Begin with a phenylalanine. It sits in a strand of a small bacterial protein, and three separate light-chain residues of an antibody rest against it. What should those neighbours look like, and what should surround them?

The target is a BrnT family toxin from Sphingomonadaceae; BrnT proteins are the ribonuclease toxins of bacterial toxin-antitoxin pairs.

Target sequence: MIIVWDEPKRQANLVEHGIDFADMGAGFFLSVLVIPAMDGRFAAIGEMHGTITVIFAAVGTEGVSLIFARPASITKPSLLP

The binder is an antibody Fv, a heavy variable domain (VH) paired with a light one (VL), each numbered sequentially along its own chain.

Starting design: VH: QVQLQQSGPGLVKPSGTLSLTCAVSGASINPLDQLSWVRQSPGRGLEWIGGIIPEDITSYSPSLKSRVTMSVDQPKNQFSLHLTSVTAADTAVYYCARKYKRSVYWGQGTLVTVSS VL: DIQLTQSPSSLSVSVGDRVTITCRASQAIIFLLAWYQQKPGKAPKLLLYAADNLQSGVPSRFSGSGSGTDFTLTISSLQPEDFATYYCQHLTLNGFFGGGTKVEIK

Modelled complex:
Amino acid sequence: MIIVWDEPKRQANLVEHGIDFADMGAGFFLSVLVIPAMDGRFAAIGEMHGTITVIFAAVGTEGVSLIFARPASITKPSLLP
Amino acid sequence: QVQLQQSGPGLVKPSGTLSLTCAVSGASINPLDQLSWVRQSPGRGLEWIGGIIPEDITSYSPSLKSRVTMSVDQPKNQFSLHLTSVTAADTAVYYCARKYKRSVYWGQGTLVTVSS
Amino acid sequence: DIQLTQSPSSLSVSVGDRVTITCRASQAIIFLLAWYQQKPGKAPKLLLYAADNLQSGVPSRFSGSGSGTDFTLTISSLQPEDFATYYCQHLTLNGFFGGGTKVEIK
Repeated sequence: MIIVWDEPKRQANLVEHGIDFADMGAGFFLSVLVIPAMDGRFAAIGEMHGTITVIFAAVGTEGVSLIFARPASITKPSLLP
Repeated sequence: QVQLQQSGPGLVKPSGTLSLTCAVSGASINPLDQLSWVRQSPGRGLEWIGGIIPEDITSYSPSLKSRVTMSVDQPKNQFSLHLTSVTAADTAVYYCARKYKRSVYWGQGTLVTVSS
Repeated sequence: DIQLTQSPSSLSVSVGDRVTITCRASQAIIFLLAWYQQKPGKAPKLLLYAADNLQSGVPSRFSGSGSGTDFTLTISSLQPEDFATYYCQHLTLNGFFGGGTKVEIK
């Protein structure tokens, strides 16, 4: 699995939510809940120093593009931007 | 050890309501659970009925959406399936399932027959 | 909604044969696929998670491959206990199943 992102989005996400896309490994995606999201994207809900919600999309057949990550609400982790 | 124990009637009259309950032991139902119901008609494959992330989101199969309701009773550590207006086509073995991280736990299965 | 198409629908094989089962998704699903084994009268058993990750206690003769739309379950040398029906499932809240592949003795 290849994990990619847009670097300005990585910087913004780190500033706004304290989550760095660069710290996210393939192992995170092996233990998450996944919900379909808008525009063919997906939401992953999992543990990375607390519960987080990650929006991602397919890149080709083997890659994921990280779009957005935030701390999840404990009561409604699936709430998305 | 996590276990899922199903209960509910195995015989339902046409036009009635199918109601099943799945009791979870060995773990508490929590917001990282994916709870689901799956059925299997005689001689056919597995059919996903619906899924719940507790207190967050519920999703139903489009073919059953108008007749299905699923719910979670967290105090009792149980989740339930209700399917209304049943016909012979709803005769199947019904399974509950709990997905937590990489683990999937299944109930024992309940044969529900829709017959007069 | 995703459709999963398994092929073949059934196989007639002998102990020791290499078995290959395919699952094709109607849209790209990356690695979001699980494989199950089901024997008559029993609940399904998870074999592989996220396309190619072997579950604990599952024999190493089982393996998975693929990503995107085309996925394969392989049994390298079929054993007597492997005669069963195999299903793929989409690994999201909307957990649709493939139609199944029945592996029978020749």

The phenylalanine is target Phe42, touched by VL Ile30, Leu32 and Thr92. Nearby, VL Leu93 pairs backbone to backbone with target Val34, while VL Phe31 covers target Met1 and Phe29. On the heavy side, VH Ile53 lies against target Leu33 and Ile35, and the VH Lys99 side chain hydrogen-bonds to the backbone of target Val32.

The structures and binding effects below are plausible, but all are computed predictions, not measurements, and whether any design really binds is unknown. Each mutant is compared with the current lead, which changes only when a mutant is predicted to do better.

Q: What's the binding verdict on VL L32S/N94K, one mutation in CDR-L1 and one in CDR-L3?

A: Unfavorable: much weaker predicted binding, so the starting design remains the current lead. There, VL Leu32 rests against target Val34 and Phe42, while VL Asn94 only grazes target Pro36. The model offers no trustworthy placement for either new side chain. Small, polar serine probably serves a nonpolar patch less well than leucine, but the pair doesn't separate its effect from that of lysine.

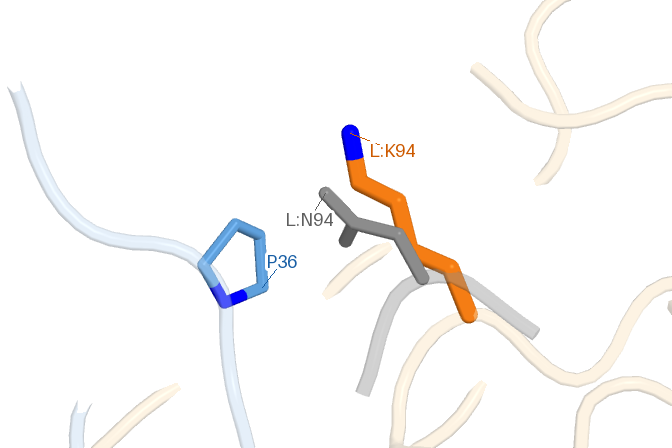
VL N94K in close-up, with the old side chain gray, the new one orange and target Pro36 blue. Only one of the repeated predictions is pictured each time, with dashes for its possible hydrogen bonds; some don't hold up in repeat predictions, and the text doesn't count them.

Q: Does VH P54L, in CDR-H2, weaken binding?

A: No, it is predicted to strengthen it, and this mutant becomes the current lead. Curiously, neither the old proline nor the new leucine holds a lasting contact with the target. The gains appear elsewhere: VH Leu32 now reaches target Ile45, and VH Gln34 reaches target Leu33. The contacts don't show how position 54 brings this about.

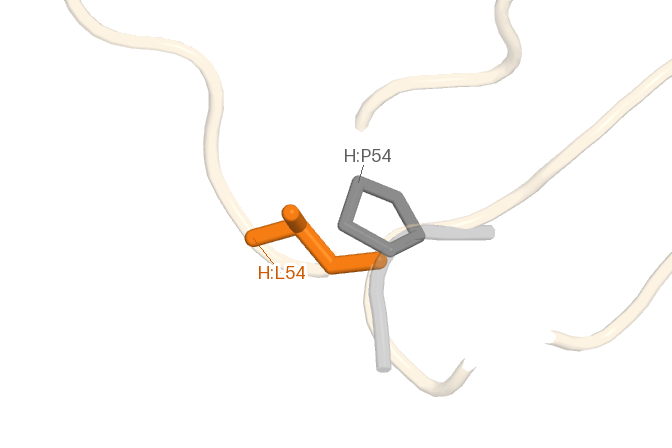
VH P54L in close-up, with no target residue near enough to be drawn.

Q: Is complex formation with the target favoured or disfavoured by VL L32G, in CDR-L1?

A: Strongly disfavoured, by prediction; the current lead stays. Leucine's contacts with target Val34 and Phe42 vanish, and the whole pose shifts. VL Asn53 leaves target Leu30, and the VL Ser67 side chain loses its hydrogen bond to the backbone of target Thr61. VL Phe31 gains target Phe56, without rescuing the prediction. Here the mutation stands alone, so the likely reason is simple: glycine has no side chain to fill leucine's place.

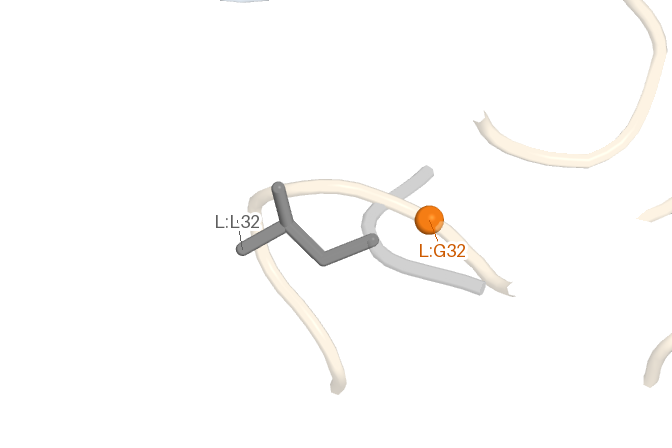
VL L32G in close-up, with the old binder laid onto the new pose and no target residue near enough to be drawn.

Q: Is the effect of VL T92I, in CDR-L3, on affinity positive, negative, or null?

A: Null, as predicted, so the current lead is kept. Isoleucine touches the same target residues as threonine: Val34, Pro36 and Phe42. Around it, VL Ile30 and Leu32 lose Phe42, while VH Asp56 gains a salt bridge with target Lys76. A plausible reading is that both side chains are compact enough for this nonpolar surface.

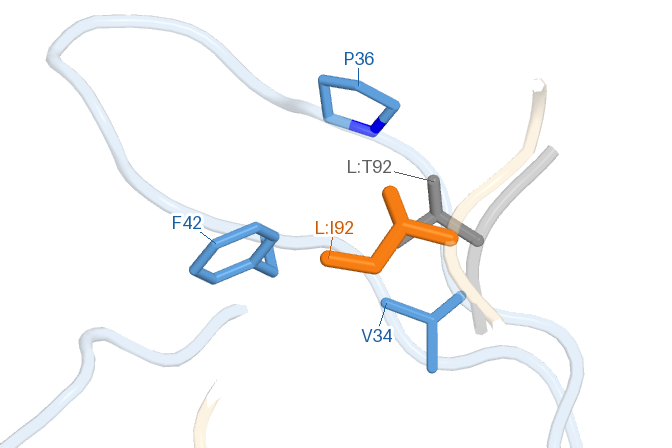
VL T92I in close-up, with target Val34, Pro36 and Phe42.

Q: Good or bad for binding: VL F31L/Y49N, which replaces an aromatic residue in CDR-L1 and another in the framework?

A: Bad: predicted binding is weaker, and the current lead holds. Leucine at 31 keeps target Met1 and Phe29 but loses Val64. Asparagine at 49 scarcely reaches target Leu30, where tyrosine rested before. VL Ile30 also loses target Phe42 and Phe56. Giving up two broad aromatic side chains probably costs nonpolar contact, though this mutant can't say which loss matters more.

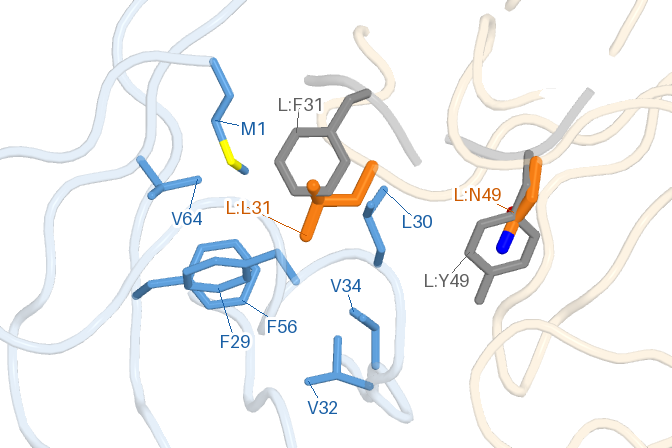
VL F31L/Y49N in close-up, with target Met1, Phe29, Leu30, Val32, Val34, Phe56 and Val64.

Q: Is it correct to say that the VH P31T/VL T92Q variant, changed in CDR-H1 and CDR-L3, outperforms the current lead in binding the target?

A: Incorrect; it is predicted to underperform by a wide margin, and the lead is unchanged. VH Pro31 had only a slight brush with target Leu33, whereas VL Thr92 lay against target Val34, Pro36 and Phe42. Neither replacement is placed reliably. Glutamine's longer, polar side chain may suit that nonpolar surface poorly, but VH P31T changes too, so the blame stays shared.

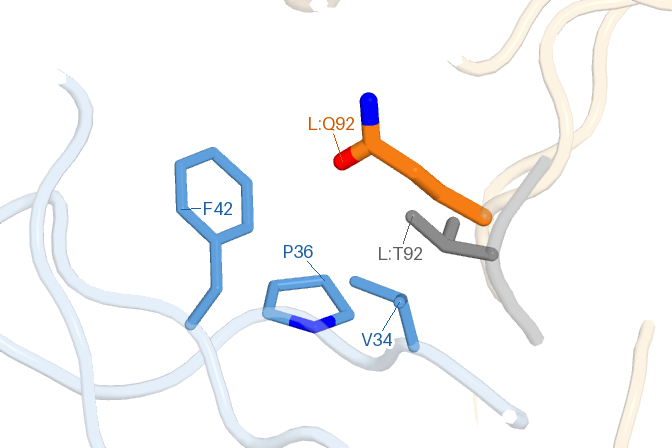
VL T92Q in close-up, with target Val34, Pro36 and Phe42.

Q: What's the binding verdict on VL I30G/L93I, in CDR-L1 and CDR-L3?

A: Indifferent: no real change is predicted, and the current lead remains. Glycine at 30 gives up target Phe42, Phe56 and Val64, keeping only a faint touch on Ala58. Isoleucine at 93 preserves the backbone pairing with target Val34 and adds contact with target Ile35. Perhaps that nonpolar gain offsets the loss at 30; the mutant alone can't prove it.

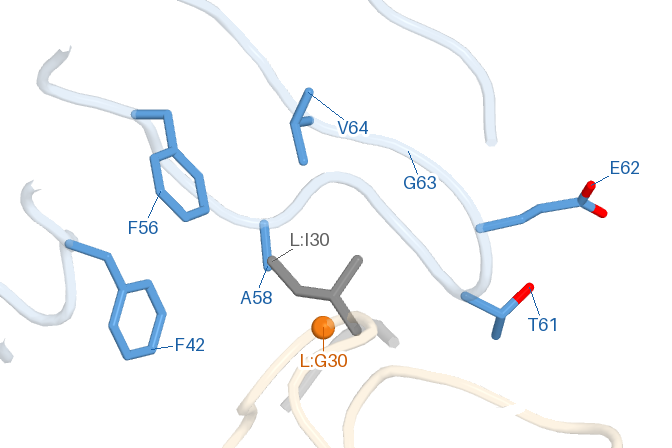
VL I30G in close-up, with target Phe42, Phe56, Ala58, Thr61, Glu62, Gly63 and Val64.

Q: Does VL Y49L, in the framework, weaken binding?

A: No, predicted binding looks unaffected, and the current lead carries on. Leucine makes only marginal contact with target Leu30, where tyrosine sat firmly. VL Leu32 loses target Phe42, yet VH Leu54 gains target Leu79 and VH Asp56 forms a salt bridge with target Lys76. These gains and losses may balance. At least in this setting, the tyrosine isn't essential.

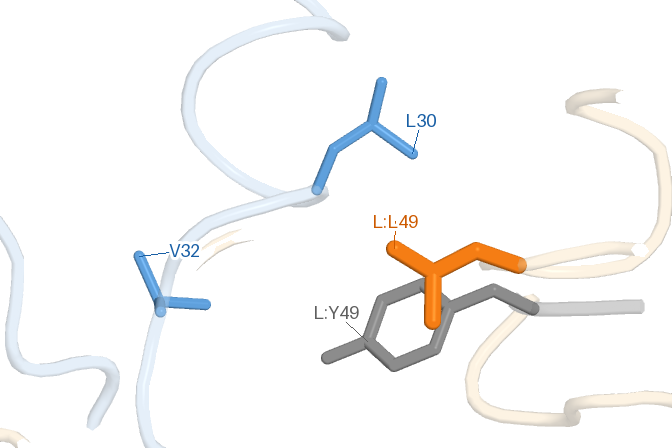
VL Y49L in close-up, with target Leu30 and Val32.

Q: Is complex formation with the target favoured or disfavoured by VH P31M/VL I30Q, in CDR-H1 and CDR-L1?

A: Disfavoured, according to the prediction; the current lead stays. VH Met31 finds target Thr51 and Ala72. VL Gln30 keeps target Ala58, adds Thr61, and its side chain hydrogen-bonds to the backbone of target Gly60, Glu62 and Gly63. But target Phe42, Phe56 and Val64 are lost from position 30. The new polar contacts probably don't repay the lost nonpolar ones, although the methionine's share is unknown.

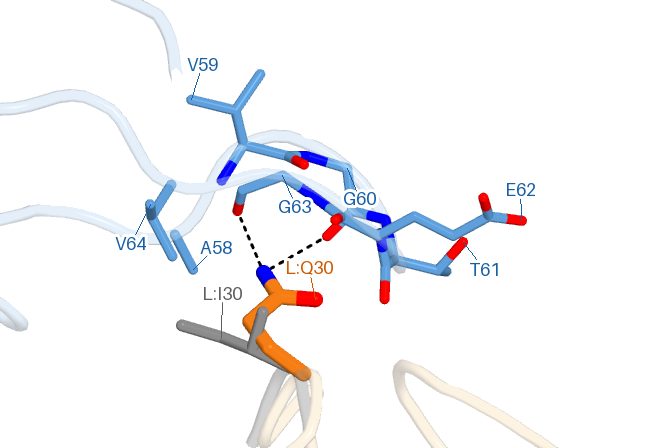
VL I30Q in close-up, with target Ala58, Val59, Gly60, Thr61, Glu62, Gly63 and Val64.

Q: Is the effect of VL I30G, now without a partner, on affinity positive, negative, or null?

A: Negative, and predicted to be large, so the lead is not replaced. The isoleucine touches target Phe42, Phe56, Ala58 and Val64; the glycine has no dependable modelled position. Losing the whole side chain is the likely problem. Compare the earlier pair: with VL L93I present, the same glycine costs nothing noticeable, which suggests that L93I compensates in that setting.

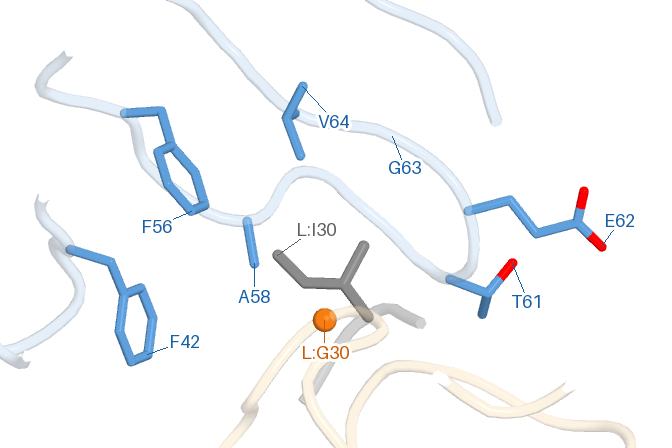
VL I30G in close-up, with target Phe42, Phe56, Ala58, Thr61, Glu62, Gly63 and Val64.

Q: Good or bad for binding: VH L32I/VL I30W, in CDR-H1 and CDR-L1?

A: Bad, with a large predicted loss; the current lead survives. Before the change, VH Leu32 meets target Ile45 and Glu47, and VL Ile30 meets target Phe42, Phe56, Ala58 and Val64. Afterwards, neither residue can be placed with confidence. Tryptophan may simply be too bulky at VL 30, but VH L32I could contribute as well.

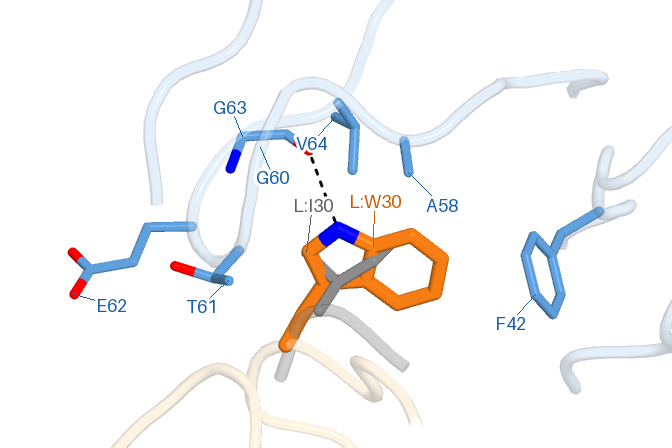
VL I30W in close-up, with target Phe42, Ala58, Gly60, Thr61, Glu62, Gly63 and Val64.

Q: Is it correct to say that the VH Y100H/VL L93I variant, changed in CDR-H3 and CDR-L3, outperforms the current lead in binding the target?

A: Correct; it is predicted to outperform it, and becomes the new current lead. Neither tyrosine nor histidine at VH 100 holds the target steadily. VL Ile93 retains the backbone pairing with target Val34 and adds target Ile35, while VH Ile57 gains target Pro77. The extra nonpolar contact at VL 93 is a reasonable partial explanation, but the histidine's contribution isn't isolated.

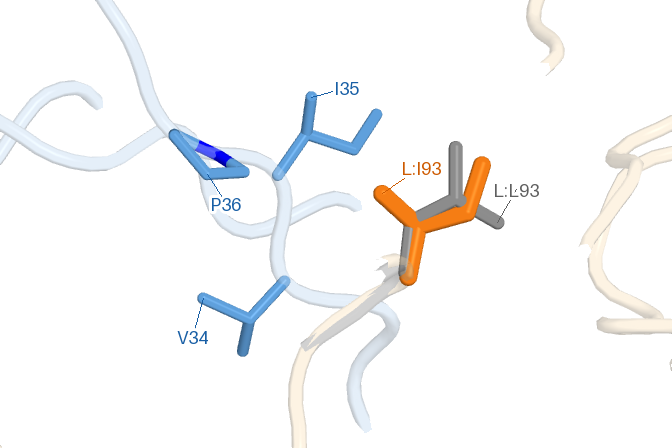
VL L93I in close-up, with target Val34, Ile35 and Pro36.

Q: What's the binding verdict on VL I30A, in CDR-L1?

A: Favorable: stronger predicted binding, and the mutant is the new current lead. Alanine keeps target Ala58 while releasing Phe42, Phe56 and Val64. In exchange, the VL Gly66 backbone hydrogen-bonds to target Thr61, VL Phe71 touches that same threonine, and VL Thr92 regains target Pro36. The VL Ser67 bond to Thr61 disappears. A small nonpolar side chain seems to suit this spot, perhaps by letting its neighbours settle closer.

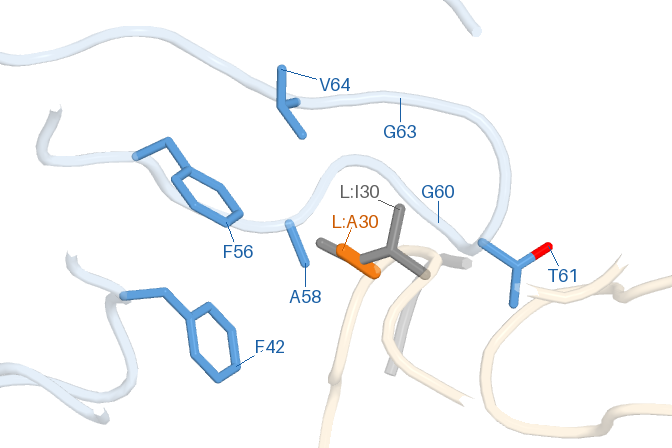
VL I30A in close-up, with target Phe42, Phe56, Ala58, Gly60, Thr61, Gly63 and Val64.

Q: Does VL L32S/Y49H, in CDR-L1 and the framework, weaken binding?

A: Yes, by a large predicted margin, so the current lead stands. Serine retains only a weak touch on target Val34 and loses Phe42; histidine hardly meets target Leu30. The contacts from VL Gly66 and Phe71 to target Thr61 also go. New contacts from VH Arg102 to target Ser31 don't make up for this. Small, polar serine is again a poor substitute for leucine, it seems, though histidine may add to the harm.

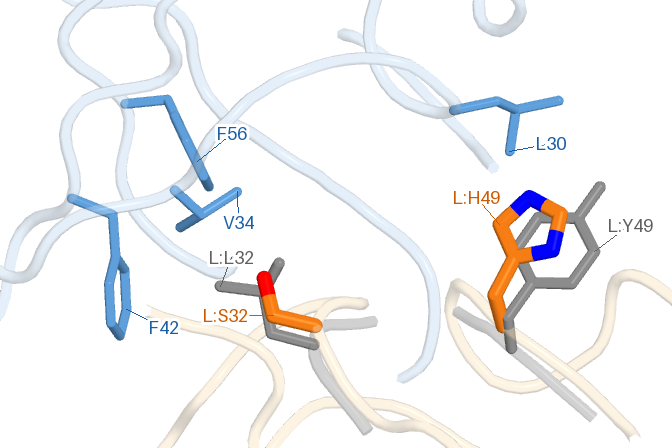
VL L32S/Y49H in close-up, with target Leu30, Val34, Phe42 and Phe56.

Q: Is complex formation with the target favoured or disfavoured by VH E55Q/VL F31Y, in CDR-H2 and CDR-L1?

A: Favoured, by prediction, and this mutant becomes the current lead. VL Tyr31 keeps all of phenylalanine's contacts, with target Met1, Phe29, Phe56 and Val64, and its side chain adds a hydrogen bond to the backbone of Phe29. VH Gln55 loses the glutamate's contact with target Thr75, and VH Ile57 leaves target Ile35. The tyrosine's added polar contact probably helps, but the glutamine's effect isn't separated.

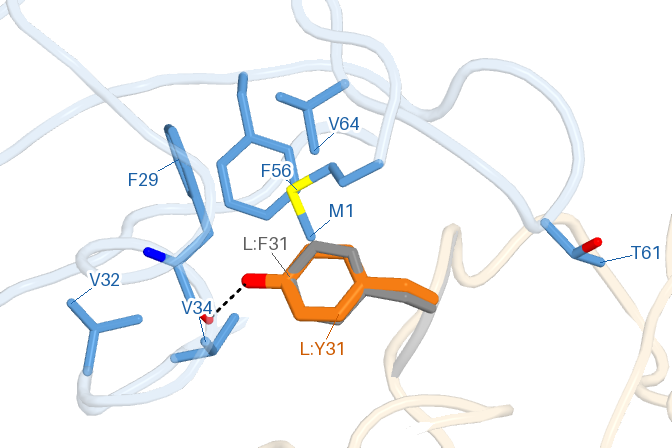
VL F31Y in close-up, with target Met1, Phe29, Val32, Val34, Phe56, Thr61 and Val64.

That leaves the overall best design, with VH P54L/E55Q/Y100H and VL I30A/F31Y/L93I. It is predicted to bind far better than the start.

Final design: VH: QVQLQQSGPGLVKPSGTLSLTCAVSGASINPLDQLSWVRQSPGRGLEWIGGIILQDITSYSPSLKSRVTMSVDQPKNQFSLHLTSVTAADTAVYYCARKHKRSVYWGQGTLVTVSS VL: DIQLTQSPSSLSVSVGDRVTITCRASQAIAYLLAWYQQKPGKAPKLLLYAADNLQSGVPSRFSGSGSGTDFTLTISSLQPEDFATYYCQHLTINGFFGGGTKVEIK

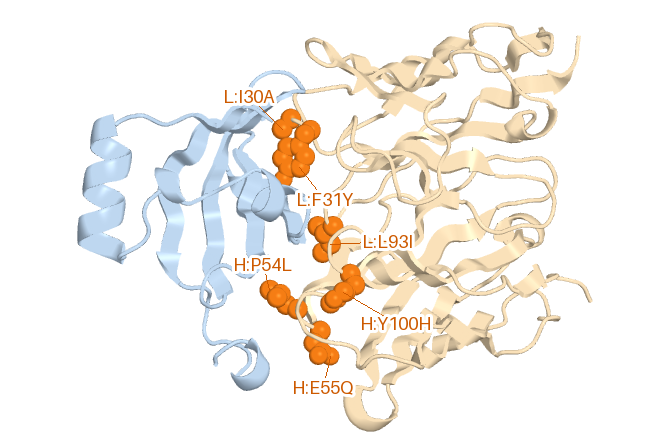
The whole final complex, with the target pale blue, the binder pale orange and the side chains that differ from the start shown as orange spheres.

So what does this target want from a binder? The predictions favor a nonpolar light-chain surface over target Val34, Ile35 and Phe42. Keep leucine at VL 32: glycine fails there alone, and serine fails in both pairs. At VL 30, favor small but not absent: alanine does best, glycine depends on its setting, and glutamine and tryptophan appear only in losing pairs. At VL 31, favor an aromatic side chain, with tyrosine promising. At VL 93, isoleucine looks helpful beside target Ile35.

VL 92 accepts threonine or isoleucine; be wary of glutamine. VL 49 tolerates leucine in place of tyrosine, while its polar replacements appear only in losing pairs. On the heavy chain, leucine at VH 54 is favored and ends up against target Leu33, beside VH Ile53. VH Lys99 keeps its bond to the backbone of target Val32 in the final model, but no mutation tests it. Above all, avoid emptying the nonpolar centre or making it polar, and don't assume that more contacts mean stronger predicted binding.